Scientist: The target is FliS, a flagellar secretion chaperone from Alicyclobacillaceae, and the binder is a nanobody.

Target sequence: MKGIQAYQQSSVQTSPSKLLLMLFDGFIRFCKQGQLMMKENRLDQANHWIVKAQNILVELMTTLNRKVAPELCENLYALYDFMYRHLVEANIKKDPSMIDDVIKLGTELRDTFQQASIQVAKEKSNK

Starting nanobody: EVQLVESGGGLVQAGGSLRLSCVASGIKIKNNVLAWYRQPPGNERDWVATIVLKSTLYADSVKGRFTVSRDNAKNTLYLQMNSLEPEDTATYYCWDEKRRIWGQGTLVTVSS

Backbone model:
Amino acid sequence: MKGIQAYQQSSVQTSPSKLLLMLFDGFIRFCKQGQLMMKENRLDQANHWIVKAQNILVELMTTLNRKVAPELCENLYALYDFMYRHLVEANIKKDPSMIDDVIKLGTELRDTFQQASIQVAKEKSNK
Amino acid sequence: EVQLVESGGGLVQAGGSLRLSCVASGIKIKNNVLAWYRQPPGNERDWVATIVLKSTLYADSVKGRFTVSRDNAKNTLYLQMNSLEPEDTATYYCWDEKRRIWGQGTLVTVSS
């Protein structure tokens, strides 16, 4: 829940919750594509999609505003870094089940931010 | 001054159970990305399990047999290992992703 506050406060001039959800959706899609290519033994294509997913994780890490919620940002950074390294290992081992782990975490993050976004919109309309 | 200290390792027969503990000091482990790794004799460290967000994640080789958990009040990470096999023989390490620190390891030996 508090993760979206770290992003939303740093991106007041845009729709940060919408942008963030698009990044998570893209991340999940790229992971699924990489996993599919892995299962089809299209290993060069699997690497391509995994790298694209990792680029989204880097974007998520670099846009954290540590001034707003420093402990939460540290935990999110650590989570994104774990997901990045898990994808490295999945790619080295060609292990689709490790990609399932990352998809599960990405989905939890996306859903958490989506719920936080709905709550923030409700609070704004009540003012 | 920040330390992770593993314990609970030992010799156990195949099919047996063992619970490992990792006590953290100098940091709070609440909401951290915490993991167990193991290093079989003469091999690289392999990922075993991670606890993060509301999820627990497991390597395929241990799914259904191992359970990772934490007790925030005791600042302790646990690994419950059931249905142990000889291939589970390794030094087990806990890992904190945020601080990028390892514990000293605890040896688990599973005999036939």
């Amino acid at each position: 829940m508090k993760g979206i506050q770290a992003y939303q406060q740093s991106s007041v001039q845009t729709s940060p919750s919408k942008l963030l959800l698009m990044l998570f959706d893209g991340f999940i899609r790229f992971c699924k594509q990489g996993q599919l290519m892995m299962k089809e033994n299209r290993l060069d294509q699997a690497n391509h999609w995994i790298v694209k997913a990792q680029n989204i994780l880097v974007e998520l890490m670099t846009t954290l505003n540590r001034k707003v919620a420093p402990e939460l940002c540290e935990n999110l950074y650590a989570l994104y870094d774990f997901m990045y390294r898990h994808l490295v290992e999945a790619n080295i081992k060609k292990d689709p089940s490790m990609i399932d782990d990352v998809i599960k975490l990405g989905t939890e993050l996306r859903d958490t931010f989506q719920q936080a976004s709905i709550q923030v919109a409700k609070e704004k309309s009540n003012k | 001054e920040v330390q992770l200290v593993e314990s609970g390792g030992g010799l156990v027969q195949a099919g047996g159970s063992l619970r490992l503990s990792c006590v953290a000091s100098g940091i709070k482990i609440k909401n951290n990305v915490l993991a167990w790794y193991r290093q079989p004799p003469g091999n690289e460290r392999d990922w075993v399990a991670t606890i993060v967000l509301k999820s627990t994640l497991y390597a395929d080789s241990v799914k259904g047999r191992f359970t990772v958990s934490r007790d925030n009040a005791k600042n302790t990470l646990y690994l419950q290992m059931n249905s142990l096999e000889p291939e589970d023989t390794a030094t087990y390490y806990c890992w904190d992703e945020k601080r990028r620190i390892w514990g000293q390891g605890t040896l688990v030996t599973v005999s036939s």

Where is the site?

Colleague: On a mostly helical face of the target, where A78, L79, F82, L105 and L109 form a hydrophobic patch bordered by charged residues such as E74, D81, R85 and E108. All structures and binding effects here are model predictions, not experimental findings. Numbering is sequential along each chain and follows no antibody scheme.

Scientist: The first mutant is N31G+R100A. In CDR1, N31 grazes the target's N75, while R100 in CDR3 forms a salt bridge with its D81. What happens?

Colleague: It is predicted to bind better and becomes the parent sequence. G31 still grazes N75, and A100 has no lasting contact. The contacts don't explain the gain, and neither edit can be credited alone.

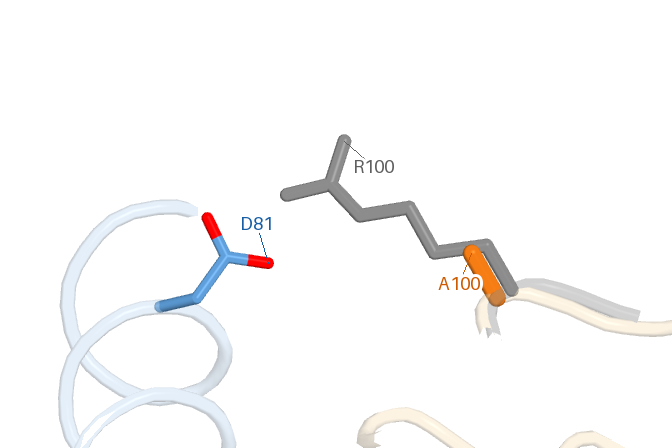
R100A beside the target's D81, with the old side chain gray, the new one orange and target residues blue. In every panel, a dashed line is a polar contact in that particular model; the text counts only contacts that most of the models share.

Scientist: What about S55G+L57W in CDR2? S55 rests against the target's K104 and hydrogen-bonds to E108, and L57 lies on its F82, D101 and L105.

Colleague: That is expected to hurt badly, and no reliable binding arrangement emerges. Glycine lacks serine's hydroxyl, and tryptophan may be too bulky for the leucine's place, but either could be responsible.

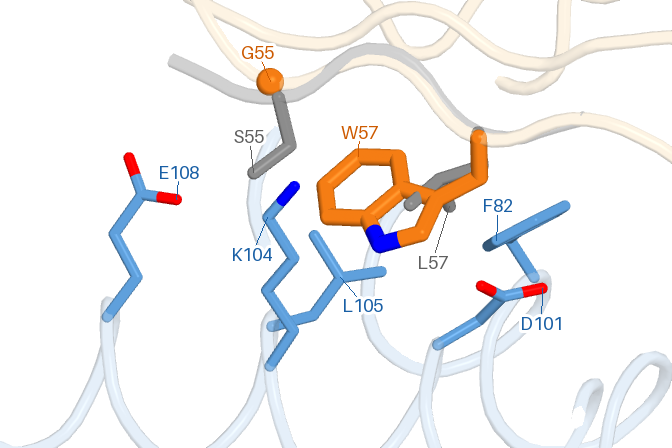
S55G+L57W overlaid on the parent's pose, with the target's F82, D101, K104, L105 and E108.

Scientist: And N32P+L53T? N32 brushes the target's N75, and L53 in CDR2 sits against its L79, E108 and L109.

Colleague: It comes out far behind in the prediction, with its placement uncertain. Threonine probably covers the target's leucines poorly, and proline may also distort CDR1.

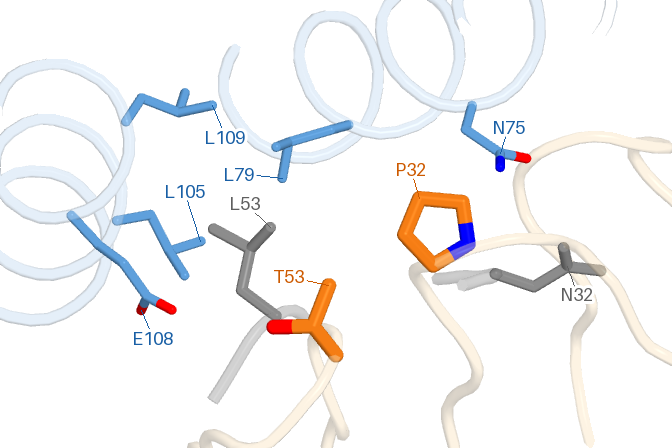
N32P+L53T overlaid on the parent's pose, with the target's N75, L79, L105, E108 and L109.

Scientist: Take E97Q. In CDR3, E97 touches the target's A78 and F82 and salt-bridges to R85, but lies near the like-charged D81.

Colleague: Here it is expected to reduce affinity sharply. Q97 keeps A78 and hydrogen-bonds to D81, but loses F82 and the salt bridge. The nanobody's D60 also loses its hydrogen bond to the target's S97. In this parent, those losses seem to outweigh the relief from repulsion.

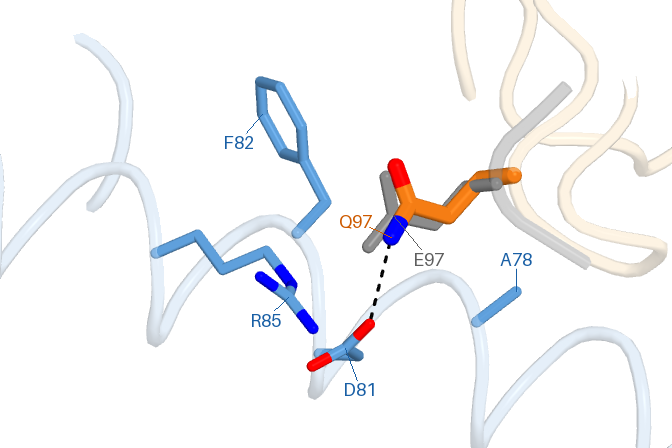
E97Q with the target's A78, D81, F82 and R85.

Scientist: How does L57I+W95Y fare? L57 contacts the target's F82, D101 and L105, while W95 in CDR3 only skims its R85.

Colleague: It is predicted to bind much worse. I57 keeps F82 and D101 but misses L105, and Y95 has no stable contact, although the nanobody's K98 gains a salt bridge to the target's E74. Isoleucine's branching may fit less well, but W95Y could contribute too.

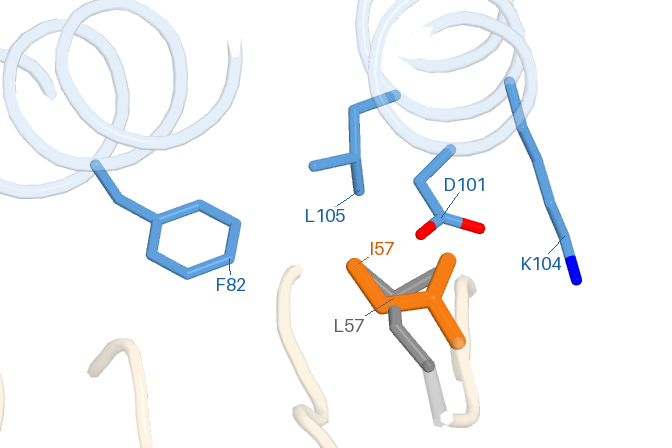
L57I with the target's F82, D101, K104 and L105.

Scientist: Consider K54S+L57F+E97H. K54 leans on the target's E108 and makes a backbone hydrogen bond with it. L57 and E97 both touch its F82, and E97 pairs with R85.

Colleague: This mutant scores far below the parent sequence, and the prediction finds no dependable placement. Rings at both 57 and 97 might crowd F82, but the edits can't be separated.

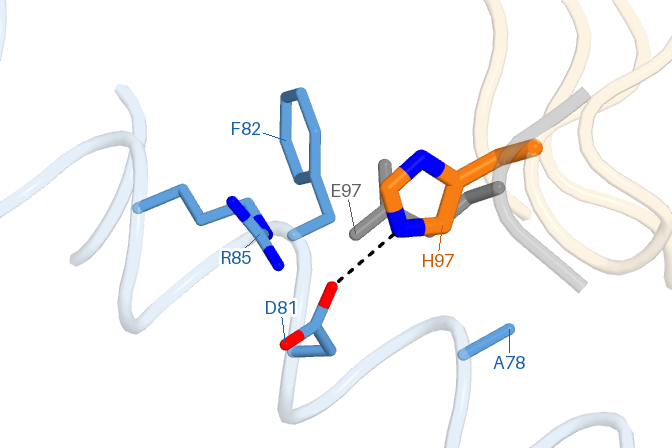
E97H with the target's A78, D81, F82 and R85.

Scientist: What does K98R do? K98, in CDR3, lies against the target's E74 and hydrogen-bonds to N75.

Colleague: It is expected to hurt. R98 keeps those contacts and adds salt bridges to the target's E71 and E74, so the contacts don't account for the loss. Exposed salt bridges often contribute little, since water competes for the charges.

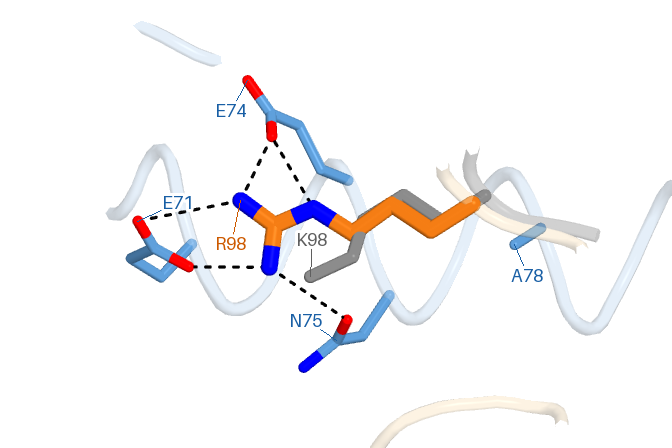
K98R with the target's E71, E74, N75 and A78.

Scientist: And V52A in CDR2, where the valine touches the target's L79 and L105?

Colleague: It is expected to enhance affinity, so it joins the parent sequence. A52 touches only L105, and the nanobody's V33 loses the target's A78. Perhaps the smaller side chain lets CDR2 settle more comfortably, though the contacts don't show that.

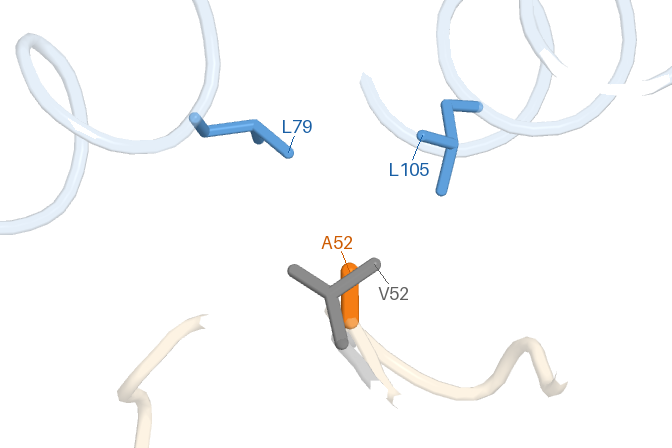
V52A with the target's L79 and L105.

Scientist: Now E97Q+K98R. E97 still meets the target's A78, F82 and R85. K98 contacts its E74 and N75, and in this parent also salt-bridges to E71.

Colleague: The pair comes out behind in the prediction, and the nanobody docks differently. Q97 makes a backbone hydrogen bond with the target's N47, touches V51 and hydrogen-bonds to Q54, while R98 just grazes V51. The shift suggests that the original arrangement has become less favorable.

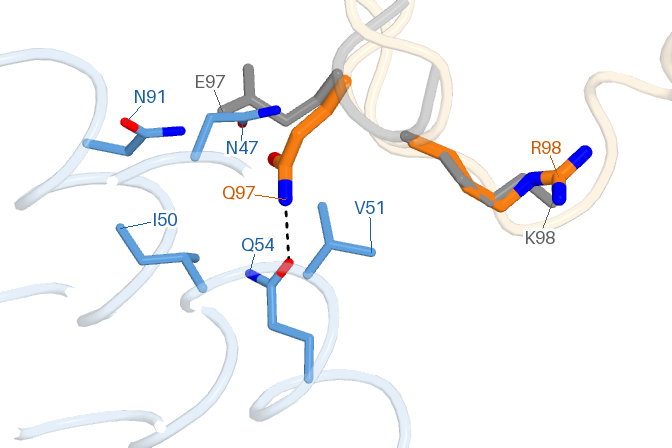
E97Q+K98R, with the old binder overlaid on the new pose beside the target's N47, I50, V51, Q54 and N91.

Scientist: What about K98R+A100R? K98 has those same contacts with the target's E71, E74 and N75, and A100 has no consistent partner.

Colleague: It scores about level with the parent sequence, which stays. R98 adds a salt bridge to the target's E74, and R100 pairs with D81 but sits near the positive R85. The nanobody's A52 loses the target's L105. The gains and costs may cancel.

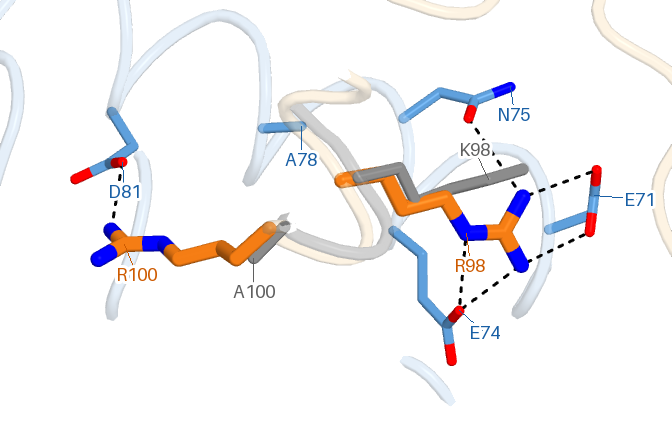
K98R+A100R with the target's E71, E74, N75, A78 and D81.

Scientist: Then K54R alone? K54 lies against the target's E108, with that backbone hydrogen bond.

Colleague: It is predicted to bind far worse, with no trustworthy placement. Arginine keeps the charge and could make the same backbone bond, so the cause is unclear. Its broader tip may be hard to accommodate.

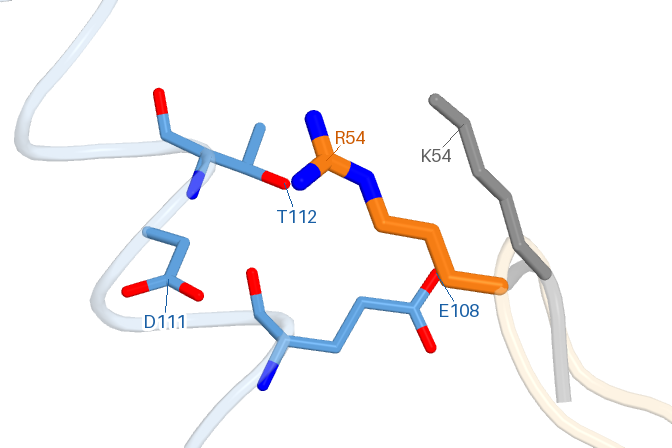
K54R overlaid on the parent's pose, with the target's E108, D111 and T112.

Scientist: How about V33L+R99Y? V33 in CDR1 touches the target's L79 and F82, and R99 in CDR3 salt-bridges to its E74.

Colleague: That is expected to reduce affinity greatly. L33 keeps both contacts, but Y99 finds no regular partner. The nanobody's A52 also loses the target's L105, and E97 loses F82. The larger leucine may push its neighbors away, or the missing salt bridge may matter.

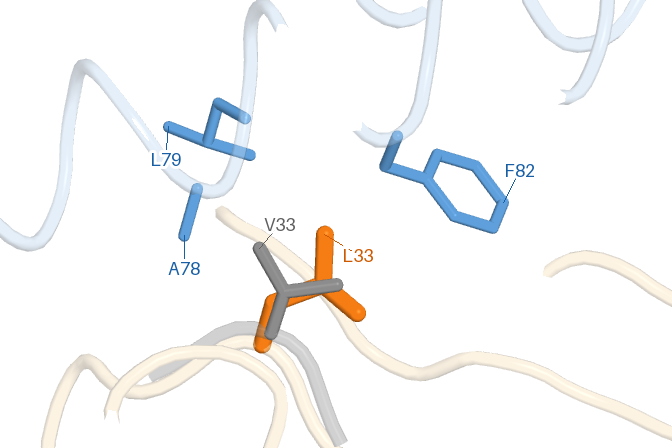
V33L with the target's A78, L79 and F82.

Scientist: And K30E+L53D? K30 in CDR1 brushes the target's N75, and L53 covers its L79, E108 and L109.

Colleague: The mutant falls far behind in the prediction and adopts another pose. E30 has no lasting contact, while D53 salt-bridges to the target's R42, near the like-charged E40. Aspartate probably suits neither the original leucine patch nor the acidic E108, though K30E may share the blame.

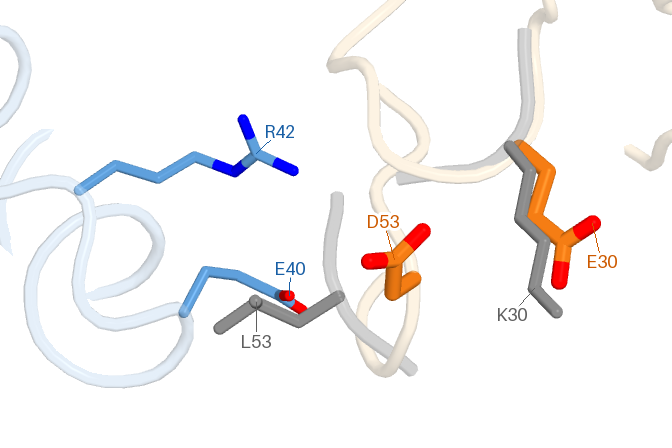
K30E+L53D, with the old binder overlaid on the new pose beside the target's E40 and R42.

Scientist: Take K28S+E97Q+A100R. Neither K28, in CDR1, nor A100 has a consistent partner. E97 touches the target's A78 and F82 and pairs with R85, close to D81.

Colleague: This is expected to help, and all three edits enter the parent sequence. S28 stays out of regular contact. Q97 keeps both A78 and F82 and hydrogen-bonds to D81, while R100 salt-bridges to D81 despite the nearby R85. Glutamine may work better with arginine also engaging D81, since the earlier Q97 mutants have A100. But they differ in other ways too, so no single edit gets the credit.

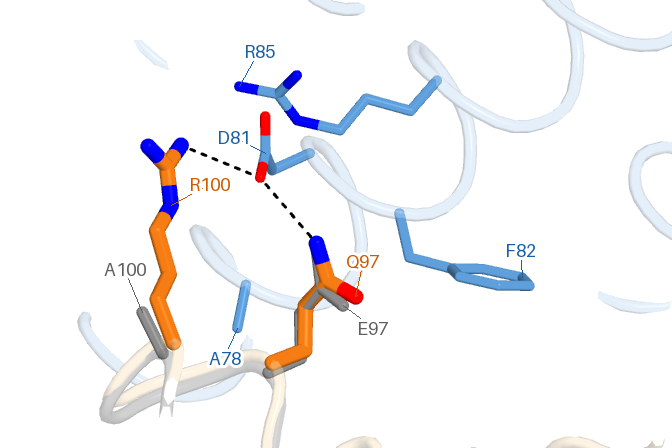
E97Q+A100R with the target's A78, D81, F82 and R85.

Scientist: What happens with T50P+K54R? T50 in CDR2 rests on the target's F82, and K54 on its E108.

Colleague: It scores far below the parent sequence and has no convincing predicted placement. K54R behaves that way alone in the previous parent, so it may be enough here. Proline could also disturb the backbone, but its effect isn't isolated.

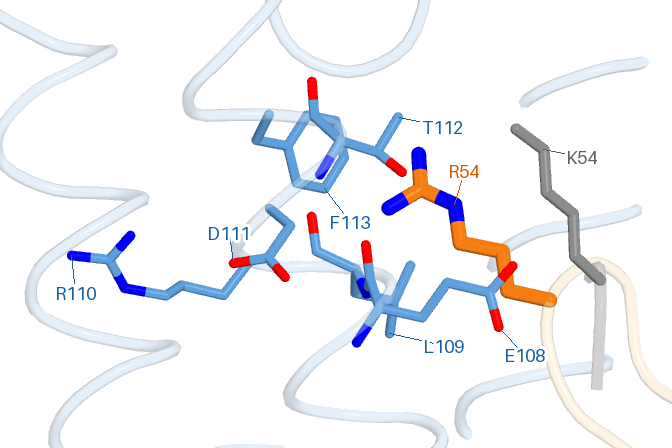
K54R overlaid on the parent's pose, with the target's E108, L109, R110, D111, T112 and F113.

Scientist: And L53N, replacing the leucine that meets the target's L79, E108 and L109?

Colleague: It is predicted to bind worse. N53 keeps L79 and hydrogen-bonds to E108 but loses L109. The nanobody's V33 regains the target's A78, while K54 no longer leans on E108. The new hydrogen bond apparently doesn't repay the lost hydrophobic coverage.

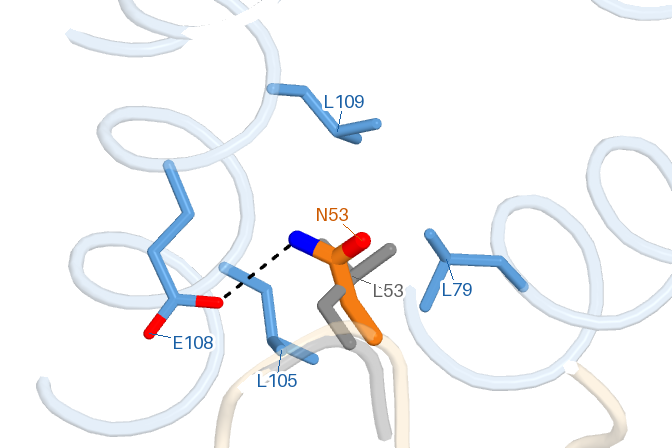
L53N with the target's L79, L105, E108 and L109.

Scientist: What about L53V, at that same spot against the target's L79, E108 and L109?

Colleague: It is expected to hurt severely. V53 only skims L79, and the nanobody's S55 loses the target's K104. Valine is hydrophobic but shorter, so reach seems to matter too. That fits asparagine, which is closer to leucine in shape, suffering a smaller predicted loss.

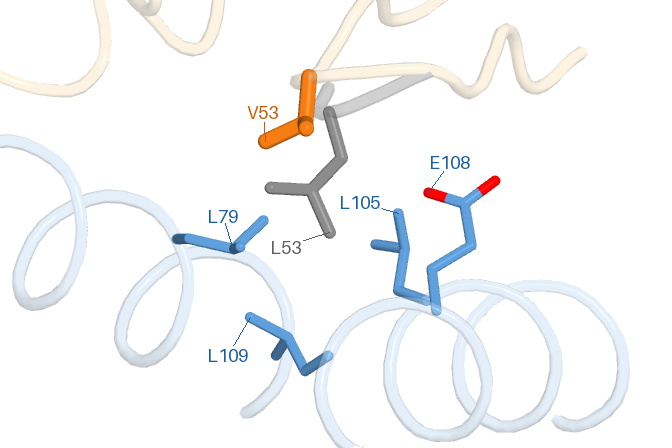
L53V with the target's L79, L105, E108 and L109.

Scientist: Which design is best overall?

Colleague: The one carrying K28S+N31G+V52A+E97Q, with R100 restored. It is predicted to bind far better than the start, and its modelled interface is confident.

Final nanobody: EVQLVESGGGLVQAGGSLRLSCVASGISIKGNVLAWYRQPPGNERDWVATIALKSTLYADSVKGRFTVSRDNAKNTLYLQMNSLEPEDTATYYCWDQKRRIWGQGTLVTVSS

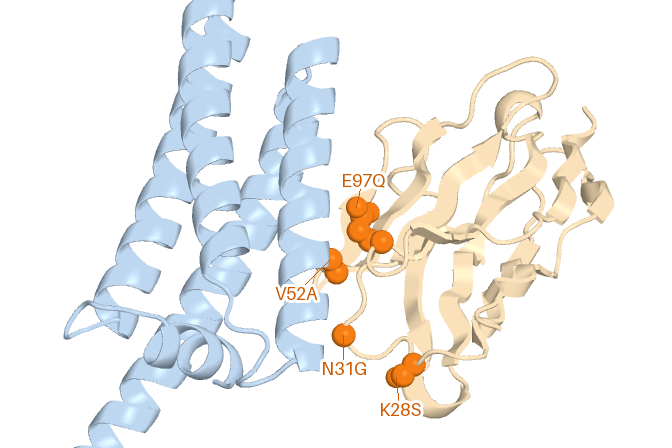
The final complex, with the target pale blue, the binder pale orange and side chains that differ from the start as orange spheres.

Scientist: So what does this target want from a binder?

Colleague: The predictions favor closely fitted coverage of its hydrophobic patch. The clearest preferences are leucine at binder position 53, reaching the target's L79 and L109, and alanine over valine at 52, beside L105. The binder's V33, T50 and L57 surround the target's F82, with W47 against H86, though the edits at 33, 50 and 57 all come alongside others.

Around the rim, they favor the binder's K54 and S55 at the target's E108, K98 at E74 and N75, and Q97 together with R100 at D81. The binder's D60 keeps its hydrogen bond to the target's S97.

They argue against shorter or polar residues at binder position 53, arginine at 54, and E97Q with alanine at 100. More tentatively, they disfavor aromatic rings at 57 and proline at 32 or 50. Extra salt bridges, like those of arginine at 98, are no guarantee of better predicted binding.